The target was a PepSY domain-containing protein from Marinomonas, possibly a single domain of a larger protein. Its binding site combined a helical face with a short stretch of strand and the neighboring loops.

Target sequence: MYLAKTLCTLILILSAAQAYAECPDWDARAAADKAAEKYVSGKIFKRGMVLKKHLPSKRKEVASYIYVKADDLYYTVYALINSKCNAQIIKRTNGKH

The binder was a nanobody (VHH), which started as: EVQLVESGGGLVQPGGSLRLSCAASGFTTNIVSTAWYRQAPGKGRELVAGITDNGFTDYADSVKGRFTISRDNAKNTLYLQMNSLRPEDTAVYYCAALSDDGSSGQYVRHWGQGTLVTVSS

The predicted pose of the binder on its target:
Amino acid sequence: MYLAKTLCTLILILSAAQAYAECPDWDARAAADKAAEKYVSGKIFKRGMVLKKHLPSKRKEVASYIYVKADDLYYTVYALINSKCNAQIIKRTNGKH
Amino acid sequence: EVQLVESGGGLVQPGGSLRLSCAASGFTTNIVSTAWYRQAPGKGRELVAGITDNGFTDYADSVKGRFTISRDNAKNTLYLQMNSLRPEDTAVYYCAALSDDGSSGQYVRHWGQGTLVTVSS
Repeated sequence: MYLAKTLCTLILILSAAQAYAECPDWDARAAADKAAEKYVSGKIFKRGMVLKKHLPSKRKEVASYIYVKADDLYYTVYALINSKCNAQIIKRTNGKH
Repeated sequence: EVQLVESGGGLVQPGGSLRLSCAASGFTTNIVSTAWYRQAPGKGRELVAGITDNGFTDYADSVKGRFTISRDNAKNTLYLQMNSLRPEDTAVYYCAALSDDGSSGQYVRHWGQGTLVTVSS
């Protein structure tokens, strides 16, 4: 009886932790866009797009769309967003008109 | 750190209106995005509306034209104006925020405790 109650409590805690661990797409896009703006010293001109969700890690690849006024060029910047919404820049394209 | 407290939920008849508020305490100028989510019984938590620090907004298709998200930066408060409410809008509504922790690429996600909205005759 005590062991069964403890197991049920652990299952509920684990379920809540798993739900809490994913970075929702809304936040993943915001995190990526902010990291990309800093990386190329530009401003987004449209919201970034989630391209891929990795399982089981729930890491997300996001493309951010940045205009750099100093260059008068448009860049696509790719970032990997982990389940805590932390962004790591992967790569960027060459600038385009 | 940042704490989010929702208010304004309650019981309302179909066709009615409610305004939800989300007050941030410990709020800094580092919030990069905010949003309202909702969770109906037996369903997952879904995005209702979001607003970024630079003003981009997004809405679930089911609420477009009826709900409006806004922020008052002076009061550190997020709002959701809900008009033309329907029974299918019944849910617990959660305020959420993503804050910058001062490091490049590092963020912290915050949730409020939720406020119940019931739309029923």

Residues are numbered sequentially along each chain, not by an antibody scheme. All structures and binding effects here are model predictions, and experiments might show something different.

In the starting model, target W26 was surrounded by binder S33, A35, L47, T52 and D58. Binder D53 and D58 formed salt bridges with target K34 and R29, respectively, while CDR3 made backbone hydrogen bonds to the target strand at N86 and A87. Each design added a substitution to the running best and was compared with it.

The first design, S104P in CDR3, was predicted to bind better. The serine had only grazed target K38, and the proline made no lasting contact, so contacts did not explain the gain. Proline restricts the backbone and may have steadied the loop. S104P was carried forward.

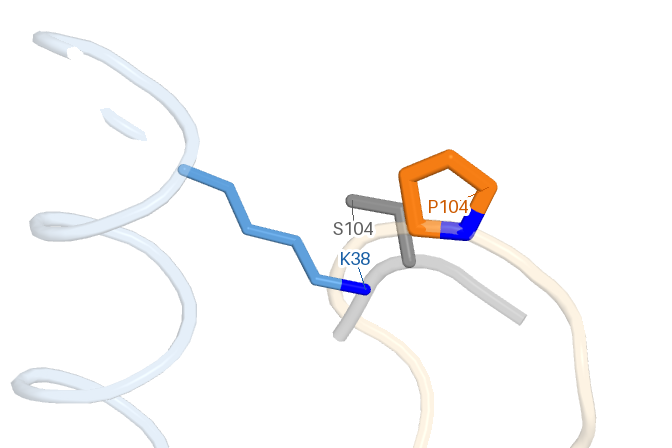
S104P near target K38, with the old side chain in gray, the new one in orange and target residues in blue. These views use one predicted model apiece and draw its polar contacts as dashes; the text goes by what most predictions agree on, which may be fewer bonds.

Y107F, also in CDR3, was predicted to strengthen binding. Both rings lay against target A31 and K34, and the backbone hydrogen bond to target N86 remained. Removing the hydroxyl cost a hydrogen bond to the backbone of target A31, which suggests that a purely nonpolar ring suited this patch enough to outweigh that loss. S104P+Y107F became the running best.

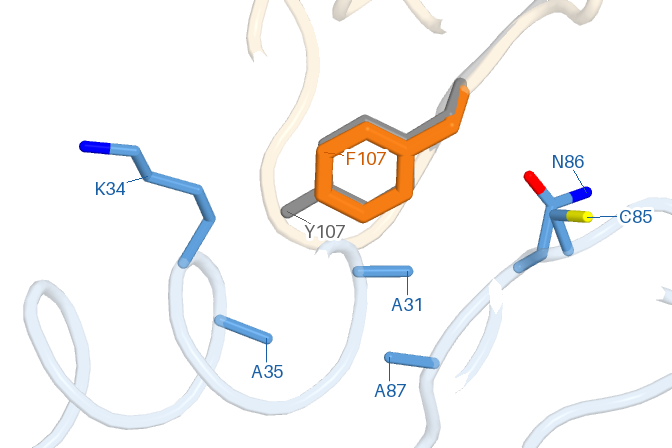
Y107F among target A31, K34, A35, C85, N86 and A87.

In CDR2, T57I was predicted to be tolerated, without benefit. Neither threonine nor isoleucine kept in contact with the target, so the extra hydrophobic surface probably had nothing to cover. The threonine stayed.

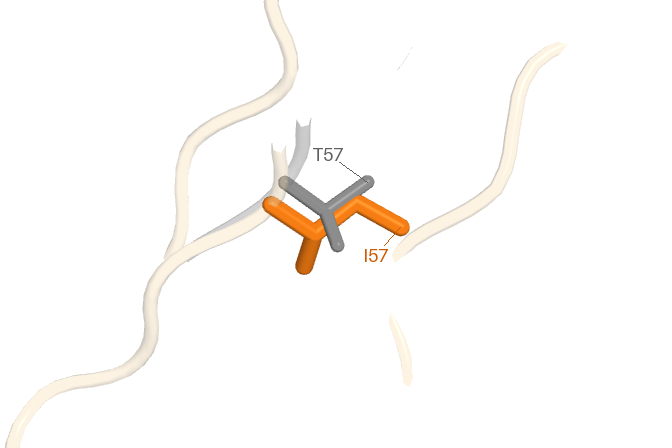
T57I, with no target residue near enough to be drawn.

The design with R109W in CDR3 was predicted to bind worse and was dropped. Arginine had rested against target P24, D27 and C85, and tryptophan kept those neighbors while adding a hydrogen bond to D27. The contacts alone did not account for the decline, though the broad, rigid ring may have fitted awkwardly.

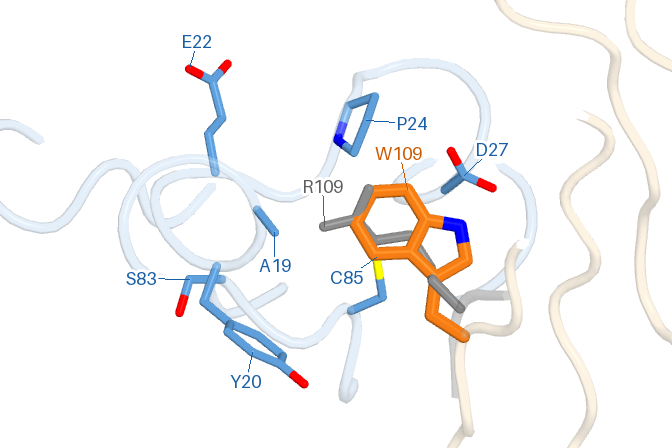
R109W with target A19, Y20, E22, P24, D27, S83 and C85.

Predicted binding was about the same with F56Y in CDR2. Phenylalanine leaned on I44 and R47 in a target loop. Tyrosine did too, and it also reached target K46 and hydrogen-bonded to the backbone of target F45. A hydroxyl gives up bonds to water on entering an interface, which may have offset the new contacts. The substitution was not kept.

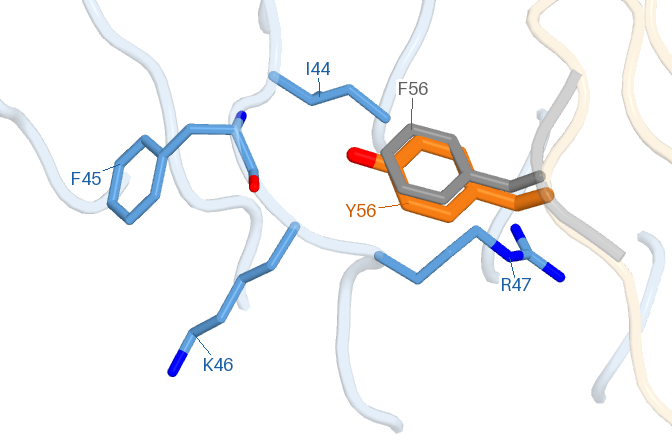
F56Y beside target I44, F45, K46 and R47.

D58E, another CDR2 substitution, was predicted to be neutral. The longer glutamate preserved the contact with target W26 and the salt bridge to target R29, and extended to form a salt bridge with target R47. Any added attraction may have been balanced by the cost of ordering a more flexible side chain. Aspartate remained.

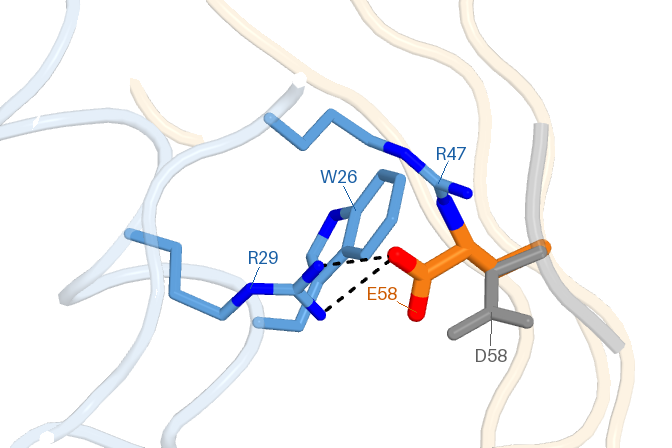
D58E with target W26, R29 and R47.

G50Y in CDR2 was predicted to be severely damaging. Glycine had just brushed target W26. Tyrosine pressed directly against it, but the nanobody shifted on the target, and binder S33, A35 and T52 all lost their hold on that tryptophan. Having no side chain, glycine probably left the room that W26 needed. The design was discarded.

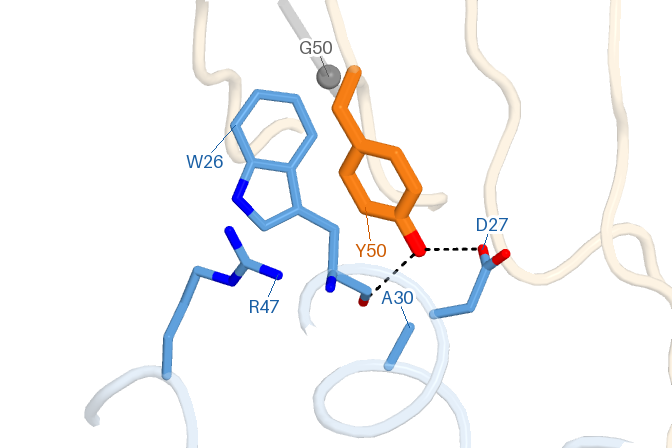
G50Y with target W26, D27, A30 and R47.

Back in CDR3, R109Q left predicted binding essentially unchanged. Glutamine stayed against target C85 and hydrogen-bonded to target D27, but gave up arginine's packing against target P24 and D27. A positive charge therefore seemed dispensable here, despite the acidic neighbor. The running best did not change.

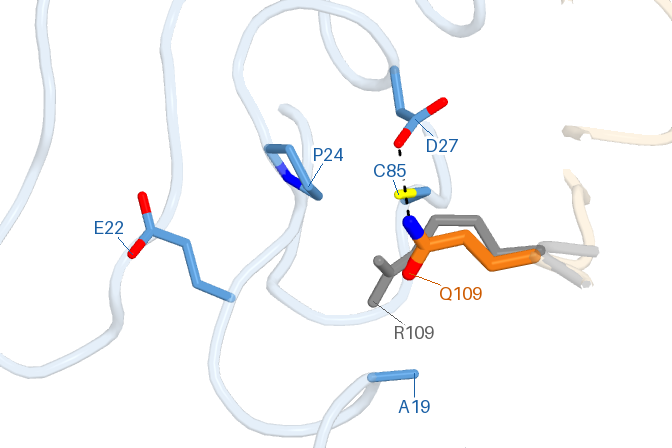
R109Q near target A19, E22, P24, D27 and C85, with the old binder laid onto the new pose.

The CDR1 substitution T34M was predicted to bind about as well as the running best. Both residues had only marginal contact with target W26, so the longer side chain apparently added little to the interface. Neighboring binder A35 lost its contact with W26 at no evident cost. T34M was set aside.

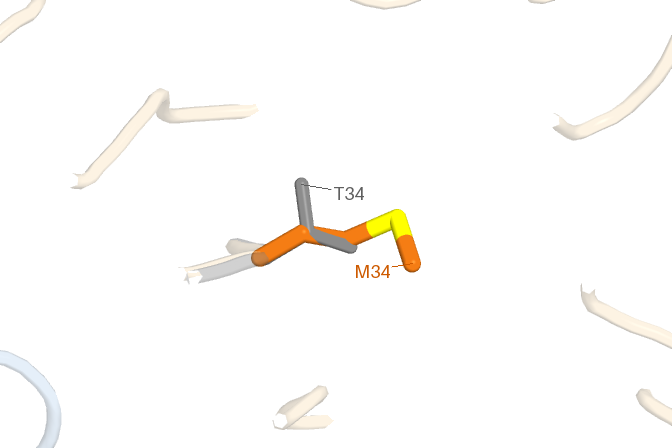
T34M, with no target residue within drawing distance.

R109L was predicted to be advantageous. Leucine sat against target P24, D27 and C85, just as arginine had. Elsewhere, binder S33 switched from packing against target W26 to hydrogen bonding with it, binder A35 lost touch with W26, and binder D58 lost its salt bridge to target R29.

Taken with the tryptophan and glutamine designs, this suggested that position 109 favored a medium-sized nonpolar side chain, able to cover the target's proline and cysteine without a large ring. The rearrangements elsewhere may also have contributed. S104P+Y107F+R109L became the running best.

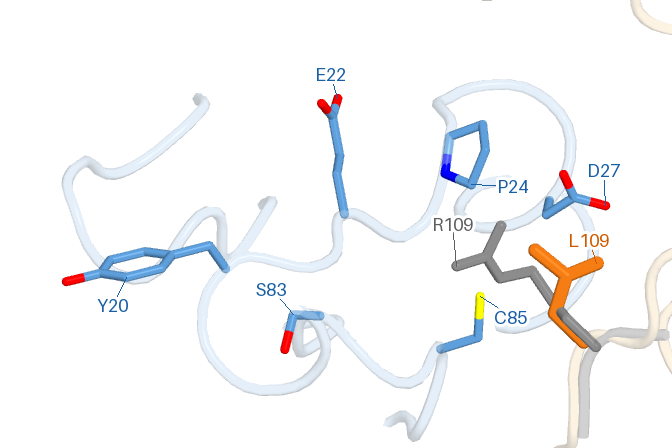
R109L with target Y20, E22, P24, D27, S83 and C85.

N54Y in CDR2 was predicted to neither strengthen nor weaken binding. Asparagine had skimmed target E37 and I44, whereas tyrosine lay against target D33, K34, I44 and R47 and hydrogen-bonded to D33. Binder T52 meanwhile lost its contact with target R47, so the ring may partly have traded one interaction for another. It was not carried forward.

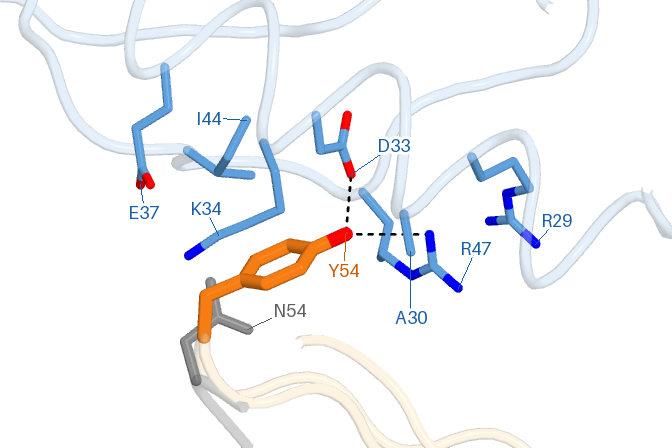
N54Y among target R29, A30, D33, K34, E37, I44 and R47.

F56Y, now made in the binder carrying L109, was again predicted to be neutral. Both rings contacted target I44, K46 and R47, and this time the hydroxyl formed no hydrogen bond to the target. The aromatic ring appeared to do the work, and phenylalanine stayed.

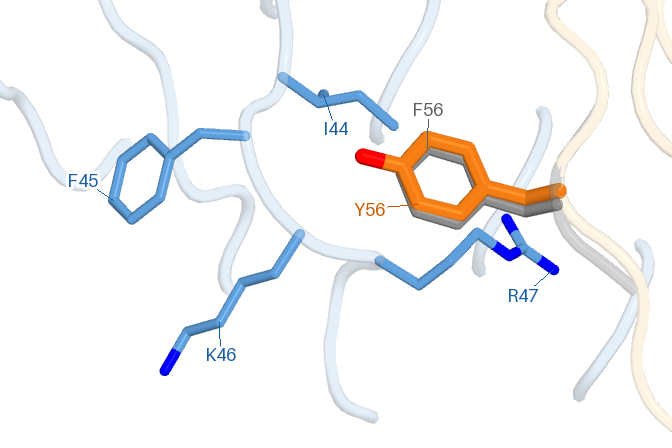
F56Y alongside target I44, F45, K46 and R47.

A repeat of T57I on the same running best made no appreciable difference to predicted binding. Either residue only brushed target W26, consistent with a position at the margin of the interface. Threonine was retained.

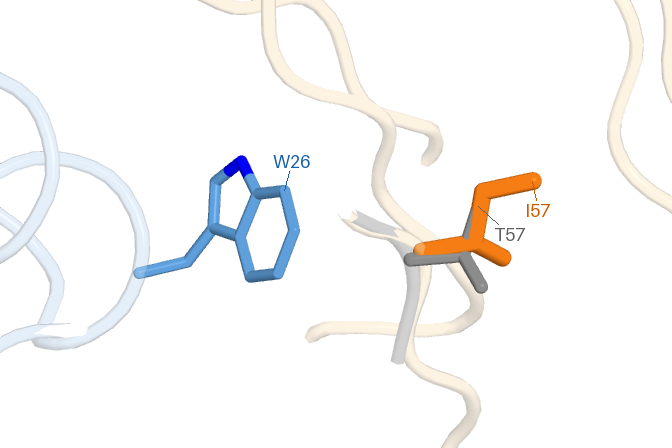
T57I near target W26.

D53Q in CDR2 was predicted to be tolerated. Aspartate's salt bridge with target K34 became a hydrogen bond from glutamine to the same lysine. A neutral polar partner apparently served as well as a charged one, but with no gain the running best stood.

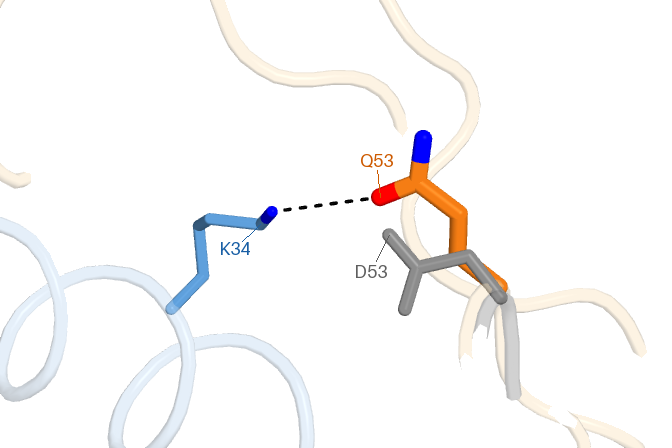
D53Q beside target K34.

With G105A in CDR3, predicted binding held level. The hydrogen bond between this residue's backbone and that of target A87 survived, and alanine added packing against A87 while binder P104 settled against target K38. In exchange, binder Q106 lost a hydrogen bond to target N86, and binder F107 lost contact with target C85. These changes may have canceled out, and glycine was kept.

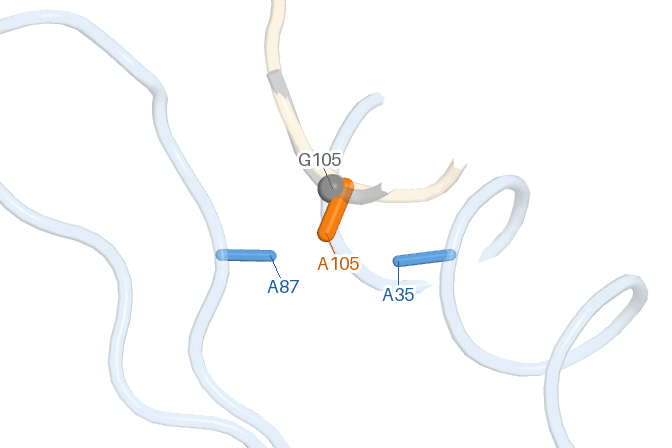
G105A with target A35 and A87.

N54S in CDR2 was predicted to have little effect and was not adopted. Serine gave up asparagine's faint contacts with target E37 and I44 and made no stable ones of its own. Since neither a larger nor a smaller side chain mattered, position 54 seemed to contribute little.

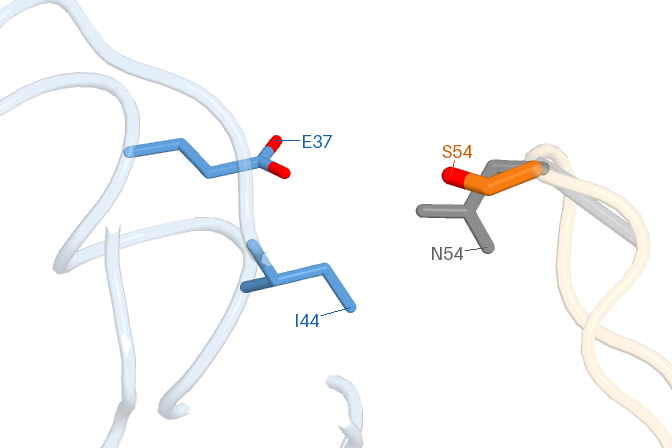
N54S with target E37 and I44.

The best design overall was S104P+Y107F+R109L, with all its substitutions in CDR3. It was predicted to bind far better than the starting nanobody, and its interface was modeled with confidence.

Final sequence: EVQLVESGGGLVQPGGSLRLSCAASGFTTNIVSTAWYRQAPGKGRELVAGITDNGFTDYADSVKGRFTISRDNAKNTLYLQMNSLRPEDTAVYYCAALSDDGSPGQFVLHWGQGTLVTVSS

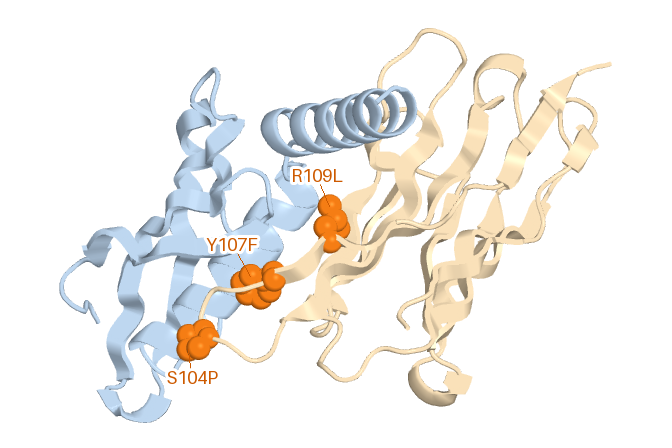
The whole final complex, with the target in pale blue, the binder in pale orange and the side chains changed by S104P+Y107F+R109L as orange spheres.

For this target, the predictions favored a CDR3 that joined backbone hydrogen bonding with nonpolar packing. Binder G105, Q106 and F107 held the target strand at N86 and A87, while binder L98 covered target A30, A31 and C85. Phenylalanine was preferred to tyrosine at 107, against target A31, K34 and C85, and leucine was the best residue tried at 109, against target P24, D27 and C85. Proline helped at 104, perhaps by shaping the loop.

Elsewhere, the favored design cradled target W26 with binder S33, L47, T52 and D58, and framework Y37 met target P24 and D27. Either aromatic ring tried at binder position 56 served the target loop around I44 and R47, and either aspartate or glutamine at 53 served target K34. The predictions argued against crowding target W26 with a bulky residue at binder position 50, and against tryptophan at 109. Extra hydrogen bonds or salt bridges from binder positions 54, 56 and 58 brought no predicted advantage.